# Fitting a helical minibinder to a Spo0A C-terminal domain

The site on this target, a sporulation initiation factor Spo0A C-terminal domain-containing protein from Eubacteriales, poses a problem of mixed chemistry. Aromatic and aliphatic side chains lie among charged and polar ones on a largely helical surface. A binder has to cover the greasy parts while leaving the polar groups with partners or with water.

Target sequence: MTQERIFEELNRIGVPTNVQGRYYIETALDWILRQPGHRYAITKELYPMVAKIYGVTANNVERAIRHAIANAFTRGNVEYLNRYFGYTVDSRKDKPTNSEFLTMVARRLQMKGENQHDPDQQS

Starting binder, 80 residues: SMYEKIIEYMDFASKLARIVLLKLGKLNEAGSKKLRKNLADVLRELLKNSGLASLATDAEVDQMIKDIVAEKKAEVIAEQ

Predicted complex (target, then binder):
């Protein structure tokens, strides 16, 4: 419920603010965070929900999110991303899938409500 | 509480309405009708996922969304 926290976190990760996938990621994270404990199917629930709101197709949502994530991992702060996701992130290695990215960011936003200045706080 | 959940979901719908109105320019009547339909569908699905589908009828959801979209349209217009 912290739209500002989502916005600021995506900025720190390096997701560009001027691409459609940015809006889709923000909406997706907000939707996830309002349903703690709800196990969702990204293809059956999340993509159709976002697509409906923005008047696009679920495939367009998937591709736009994937491209926004790719931009973040190509241009973003690699050191922050490595600490953030709790595994090695390298532009030569695989970027997270849409599902992995959304899950990890949502988890970190929940945990950061407890301690914003300690990035080694992991669940 | 169940009623706290519906308030949170209405807040989500409000934020989405504002984003769509600012980003996509959904200020004409046809666009507003589509936005209302789509937000109502999303709100009903959120209630269903939470086991709260009986908390609001389809008509009550439609009215809540209609009020939200009208409010956000007025806000967006006033900011221009």
């Amino acid at each position: 419920m912290t739209q500002e926290r989502i916005f600021e976190e995506l900025n720190r990760i390096g997701v560009p603010t001027n691409v459609q996938g940015r809006y889709y990621i923000e909406t997706a994270l907000d939707w996830i965070l309002r349903q703690p404990g709800h196990r969702y199917a990204i293809t059956k629930e999340l993509y159709p929900m976002v697509a409906k709101i923005y008047g696009v197709t679920a495939n367009n949502v998937e591709r736009a999110i994937r491209h926004a994530i790719a931009n973040a991992f190509t241009r973003g702060n690699v050191e922050y991303l490595n600490r953030y996701f709790g595994y090695t992130v390298d532009s030569r290695k695989d970027k997270p899938t849409n599902s992995e990215f959304l899950t990890m960011v949502a988890r970190r936003l929940q945990m950061k409500g407890e301690n914003q200045h300690d990035p080694d706080q992991q669940s | 509480s169940m009623y706290e959940k519906i308030i949170e979901y209405m807040d989500f719908a409000s934020k989405l309405a504002r984003i769509v109105l600012l980003k996509l320019g959904k200020l004409n009547e046809a666009g507003s009708k589509k936005l209302r339909k789509n937000l109502a569908d999303v709100l009903r699905e959120l209630l269903k996922n939470s086991g709260l589908a009986s908390l609001a009828t389809d008509a009550e959801v439609d009215q809540m969304i209609k009020d939200i979209v009208a409010e956000k349209k007025a806000e967006v217009i006033a900011e221009q």

All structures and outcomes here are computed, so every change in binding is a prediction, with no measurement behind it.

The binder's first helix runs past the target's Arg34, Trp31, Ile53 and Tyr54, while its second meets the target's Lys52, Met49, Gln35 and His38. Each round changes the current lead, initially the starting design, and is judged against it.

## Round 1: Asp11Lys

The binder's Asp11, in the first helix, forms a salt bridge with the target's Arg34. With lysine there, the design is a poorer predicted binder and is set aside. Lys11 only grazes the target's Gln3. Reversing the charge removes the bridge and puts a cation near the arginine, which probably explains the loss.

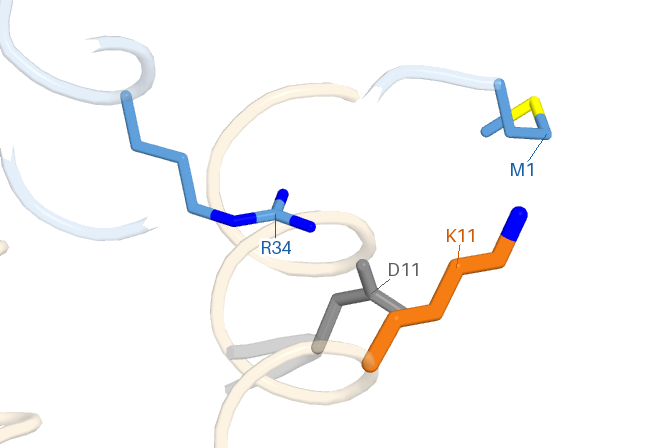
Asp11Lys near the target's Met1 and Arg34, with the old side chain in gray, the new one in orange and target residues in blue. Each close-up shows one of several predicted models, with close polar atoms joined by dashes; the description keeps to bonds found in a majority of the models.

## Round 2: Phe12Asn/Lys23Val

In the same helix, Phe12 rests against the target's Asp30, Trp31 and Arg34, and Lys23 against the target's Tyr23. Replacing both gives a far poorer predicted binder. The variant has no reliable docked position, so its contacts cannot be read. Trading a large nonpolar ring for a small amide is a plausible cause, but the valine may share the blame.

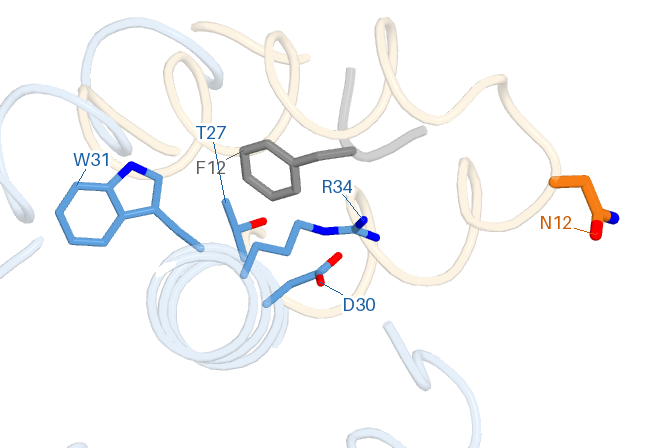
Phe12Asn, with the variant laid onto the earlier design's pose, beside the target's Thr27, Asp30, Trp31 and Arg34.

## Round 3: Glu45Gln/Thr57Ser

Neither the binder's Glu45, in the second helix, nor its Thr57, in a loop, touches the target consistently. The pair of changes yields a better predicted binder, which becomes the current lead. Both new residues also stay clear of the target, but the binder's Asn49 gains a hydrogen bond to the target's own Glu45. Removing a negative charge may ease the approach to that carboxylate, though neither change is tested alone.

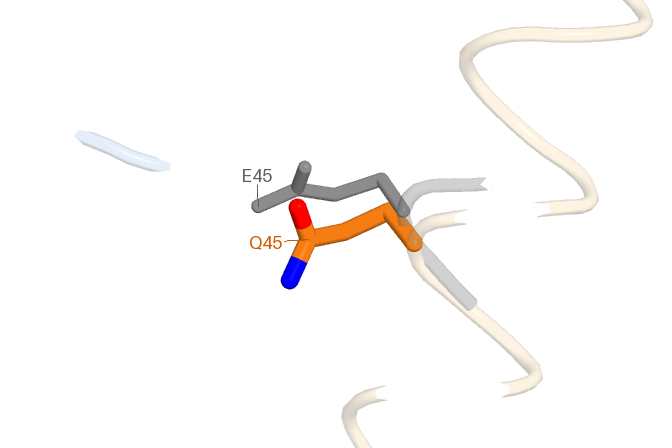
Glu45Gln on the binder, with no target residue close enough to be drawn.

## Round 4: Phe12Tyr

In the current lead, the binder's Phe12 lies against the target's Thr27, Asp30, Trp31 and Arg34. Adding a hydroxyl makes the design a much poorer predicted binder. Tyr12 keeps those neighbors and hydrogen-bonds to the backbone of Thr27, while the binder's Val42 loses the target's Met49. The new bond probably cannot repay the cost of fitting a polar group into a snug space.

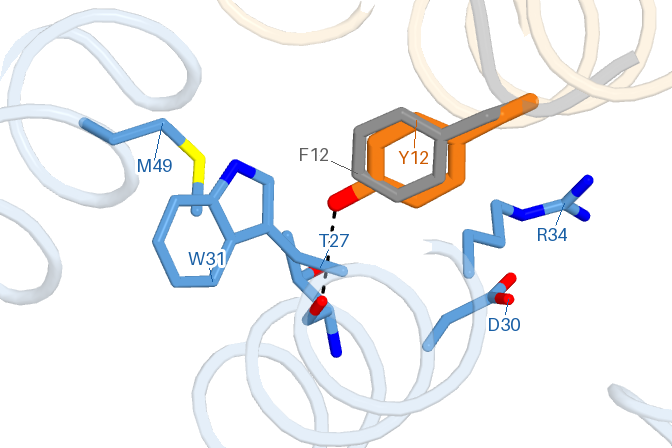
Phe12Tyr among the target's Thr27, Asp30, Trp31, Arg34 and Met49.

## Round 5: Glu8Asp

Glu8, early in the binder's first helix, has a backbone hydrogen bond with the target's Arg34. The aspartate version is a better predicted binder and is carried forward. Asp8 keeps that bond, lies against the arginine and forms a salt bridge with it, although the binder's Leu24 slips off the target's Tyr54. The added charge pairing is the likeliest source of the gain.

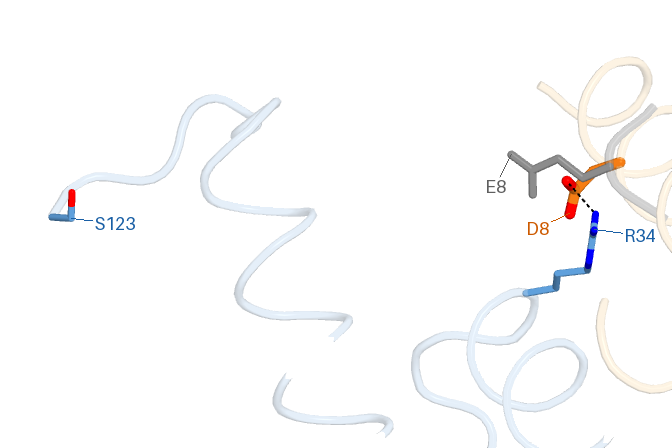
Glu8Asp with the target's Arg34 and Ser123.

## Round 6: Ile19Thr/Leu27Phe

The binder's Ile19 leans on the target's Tyr54, while Leu27, in a binder loop, has no lasting contact. The result is about as good a predicted binder as the current lead, which stays. Thr19 still reaches Tyr54, the binder's Leu24 regains it, and Phe27 finds no partner. Threonine, branched like isoleucine, may preserve enough of the fit.

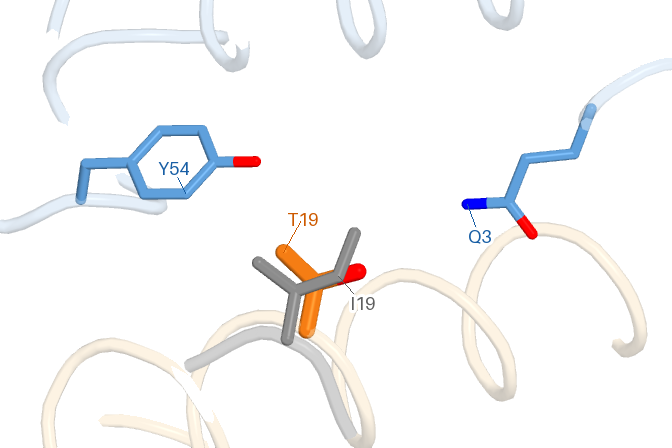
Ile19Thr with the target's Gln3 and Tyr54.

## Round 7: Tyr9Gln/Asn49Tyr

Tyr9 in the binder's first helix only brushes the target's Arg34 and Gln35. Asn49 in the second hydrogen-bonds to the target's Gln35, His38 and Glu45. Together the changes produce a poorer predicted binder. Gln9 hydrogen-bonds to Arg34, but the binder's Asp8 loses its salt bridge there, and Tyr49 lies against Gln35 and His38 without the amide's hydrogen bonds. Either loss could account for the result.

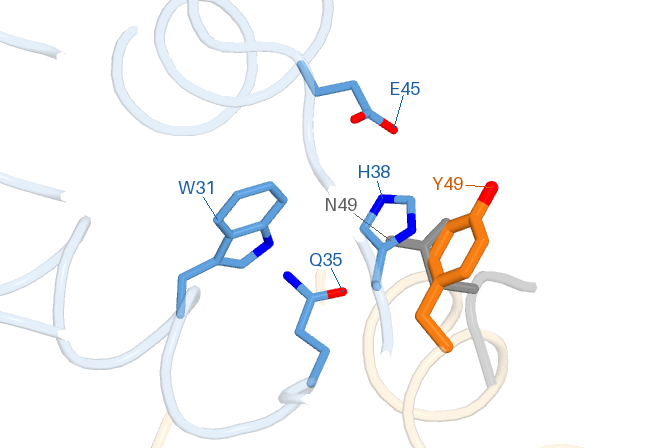
Asn49Tyr beside the target's Trp31, Gln35, His38 and Glu45.

## Round 8: Leu16Ala

Leu16, a turn beyond Phe12 in the binder, contacts the target's Thr27 and Ile53. Cutting it back to alanine gives a better predicted binder, and this becomes the current lead. Ala16 touches only Ile53, but Phe12 now packs against both Thr27 and Ile53, and the binder's Asp11 settles against the target's Arg34. The leucine may have been crowding the ring, so that a small, helix-favoring residue lets its neighbors seat more closely.

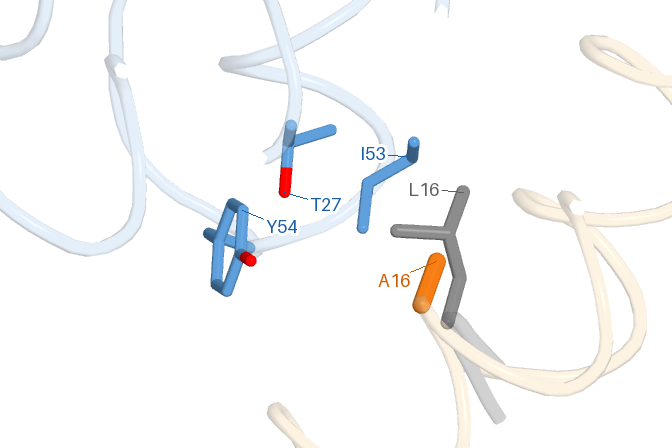
Leu16Ala with the target's Thr27, Ile53 and Tyr54.

## Round 9: Glu4Lys

Glu4, near the binder's N terminus, has no regular partner on the target. The lysine variant is neither a better nor a poorer predicted binder, and is not kept. Lys4 also stays free, and the binder's Val42 loses the target's Ile53 without evident cost. Charge seems to matter little at this position outside the interface.

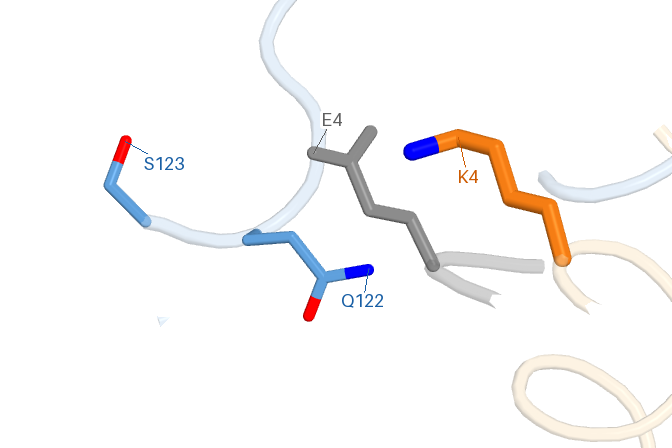
Glu4Lys with the target's Gln122 and Ser123.

## Round 10: Phe12Met

The binder's Phe12 is now surrounded by the target's Thr27, Asp30, Trp31, Arg34 and Ile53. Methionine in its place makes a poorer predicted binder. Met12 holds on to Trp31 and Arg34 alone. It is suitably nonpolar, but a slim, flexible chain probably cannot fill the space as a flat ring does.

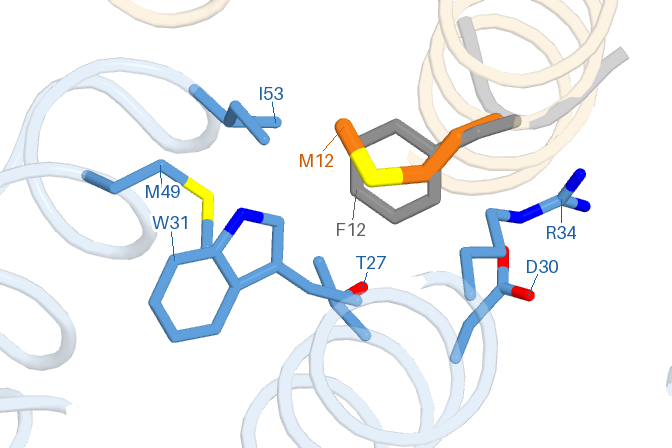
Phe12Met among the target's Thr27, Asp30, Trp31, Arg34, Met49 and Ile53.

## Round 11: Asp41Tyr

Asp41, in the binder's second helix, lies against the target's Lys52 and forms a salt bridge with it. With tyrosine, the design is an essentially equal predicted binder, so the current lead stands. Tyr41 keeps the packing and gives up the bridge. That ion pair may be worth little, as is common where water competes for the charges.

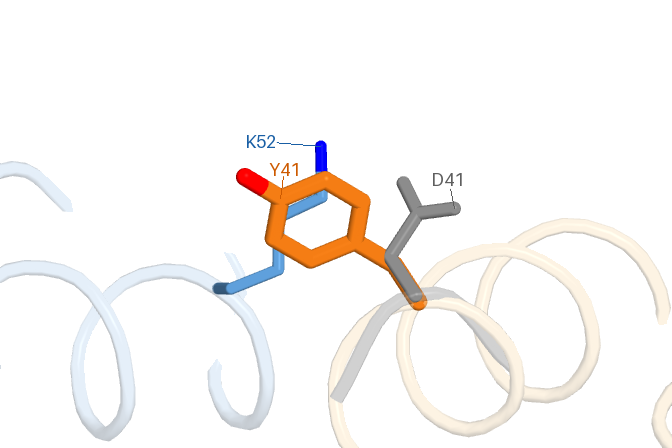
Asp41Tyr next to the target's Lys52.

## Round 12: Lys23Ala/Leu24Tyr

Late in the binder's first helix, Lys23 meets the target's Tyr23, and Leu24 meets its Tyr54. A far poorer predicted binder results from changing both. Ala23 loses contact, Tyr24 scarcely reaches Tyr54, and the binder shifts on the target. The binder's Ile19 comes off Tyr23, and its Leu39 off the target's Ile53. Lost support at 23, added bulk at 24, or both could unseat the helix.

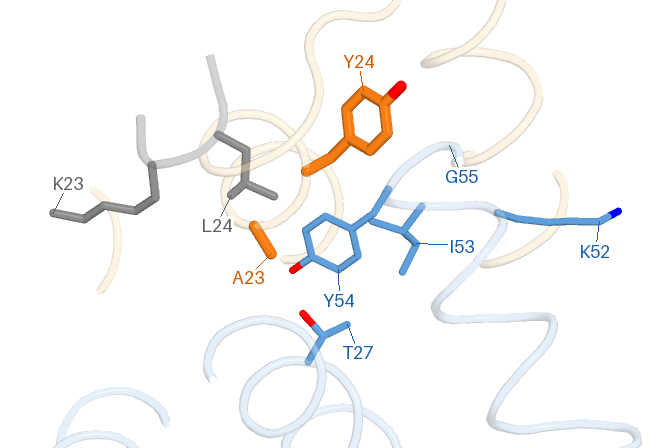
Leu24Tyr and Lys23Ala, with the old binder laid onto the new pose, near the target's Thr27, Lys52, Ile53, Tyr54 and Gly55.

## Round 13: Phe12Gln

This change again replaces the binder's ring beside the target's Trp31 and Arg34. The glutamine variant is a much poorer predicted binder. Gln12 makes only glancing contacts, and the binder's Asp8 loses its backbone hydrogen bond with Arg34. Glutamine is close to methionine in size yet fares worse, which suggests that polarity adds to the cost of losing the ring.

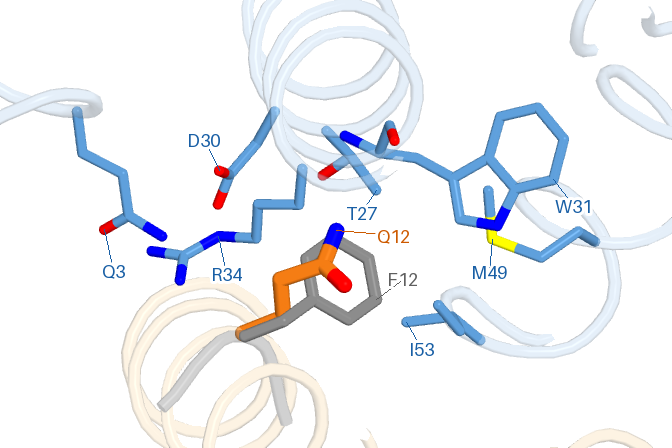
Phe12Gln among the target's Gln3, Thr27, Asp30, Trp31, Arg34, Met49 and Ile53.

## Round 14: Phe12Pro

Here proline replaces the binder's Phe12, with its contacts from the target's Thr27 across to Ile53. The design is a far poorer predicted binder. Pro12 touches just Asp30 and Arg34 on the target. The binder's Asp11 loses its salt bridge to Arg34, despite Tyr9 gaining a hydrogen bond to that residue's backbone. Proline likely underfills the space and, lacking a backbone NH, strains the helix.

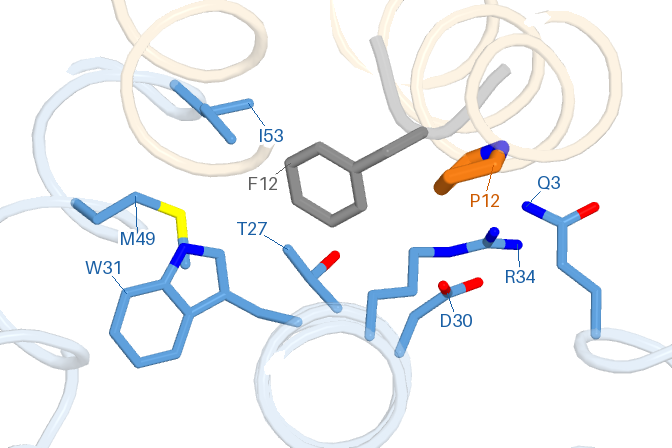
Phe12Pro among the target's Gln3, Thr27, Asp30, Trp31, Arg34, Met49 and Ile53.

## Round 15: Tyr9Arg/Asp41Thr

The binder's Tyr9 skims the target's Arg34 and Gln35, and its Asp41 pairs with the target's Lys52. This variant is a comparable predicted binder and is not adopted. Arg9 hydrogen-bonds to the backbone of Arg34 and forms a salt bridge with the target's Asp120, while Thr41 keeps only the packing on Lys52. Gains and losses might cancel, but since Asp41Tyr alone is neutral, both may simply be small.

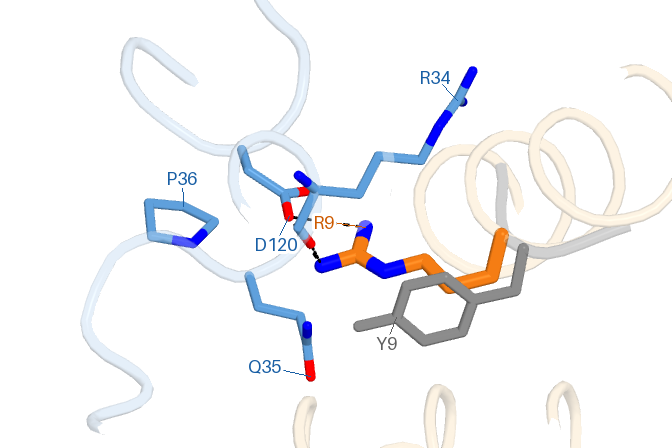
Tyr9Arg with the target's Arg34, Gln35, Pro36 and Asp120.

## Round 16: Asp8Glu

The binder's Asp8 holds the target's Arg34 through packing, a backbone hydrogen bond and a salt bridge. Restoring glutamate gives about as good a predicted binder, and aspartate stays. Glu8 loses the packing but keeps the hydrogen bond and now makes the salt bridge it originally lacked. Perhaps with Ala16 in place either acid can reach, which would make the bridge more important than side-chain length.

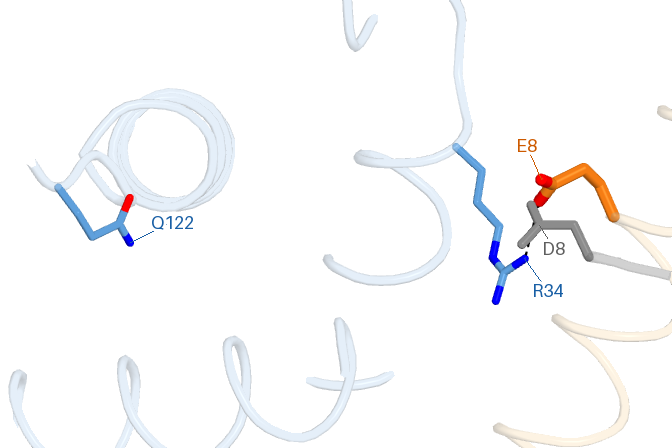
Asp8Glu with the target's Arg34 and Gln122.

## The resulting design

The best design is the one from round 8, carrying Glu8Asp/Leu16Ala/Glu45Gln/Thr57Ser. It is a far better predicted binder than the starting design, and its interface is modelled with confidence.

Its sequence: SMYEKIIDYMDFASKAARIVLLKLGKLNEAGSKKLRKNLADVLRQLLKNSGLASLASDAEVDQMIKDIVAEKKAEVIAEQ

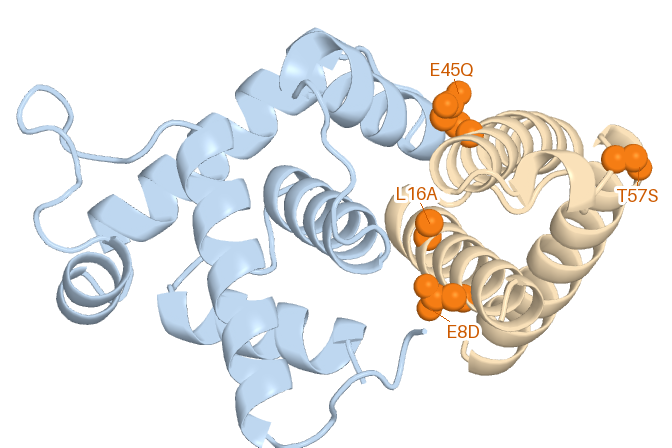
The whole final complex, with the target in pale blue, the binder in pale orange and the side chains that differ from the start as orange spheres.

## What this target wants

Above all, the predictions favor phenylalanine at binder position 12, against the target's Thr27, Asp30, Trp31, Arg34 and Ile53, with a small residue at 16 to leave it room. They also favor acids at binder positions 8 and 11, facing Arg34.

The binder's Ile19, Val20, Lys23 and Leu24 cover the patch formed by the target's Tyr23, Ile53 and Tyr54, and its Leu39, Val42 and Leu46 add nonpolar packing from the second helix. A hydrogen-bonding amide at 49 and the Gln45/Ser57 pair look worth keeping, though the evidence comes from paired changes. Binder positions 4 and 41 appear tolerant.

The predictions argue against polar, slimmer or helix-breaking residues at binder position 12, a positive charge at 11, and shrinking 23 while enlarging 24. They give no reason to trade a close fit around the phenylalanine for an extra hydrogen bond.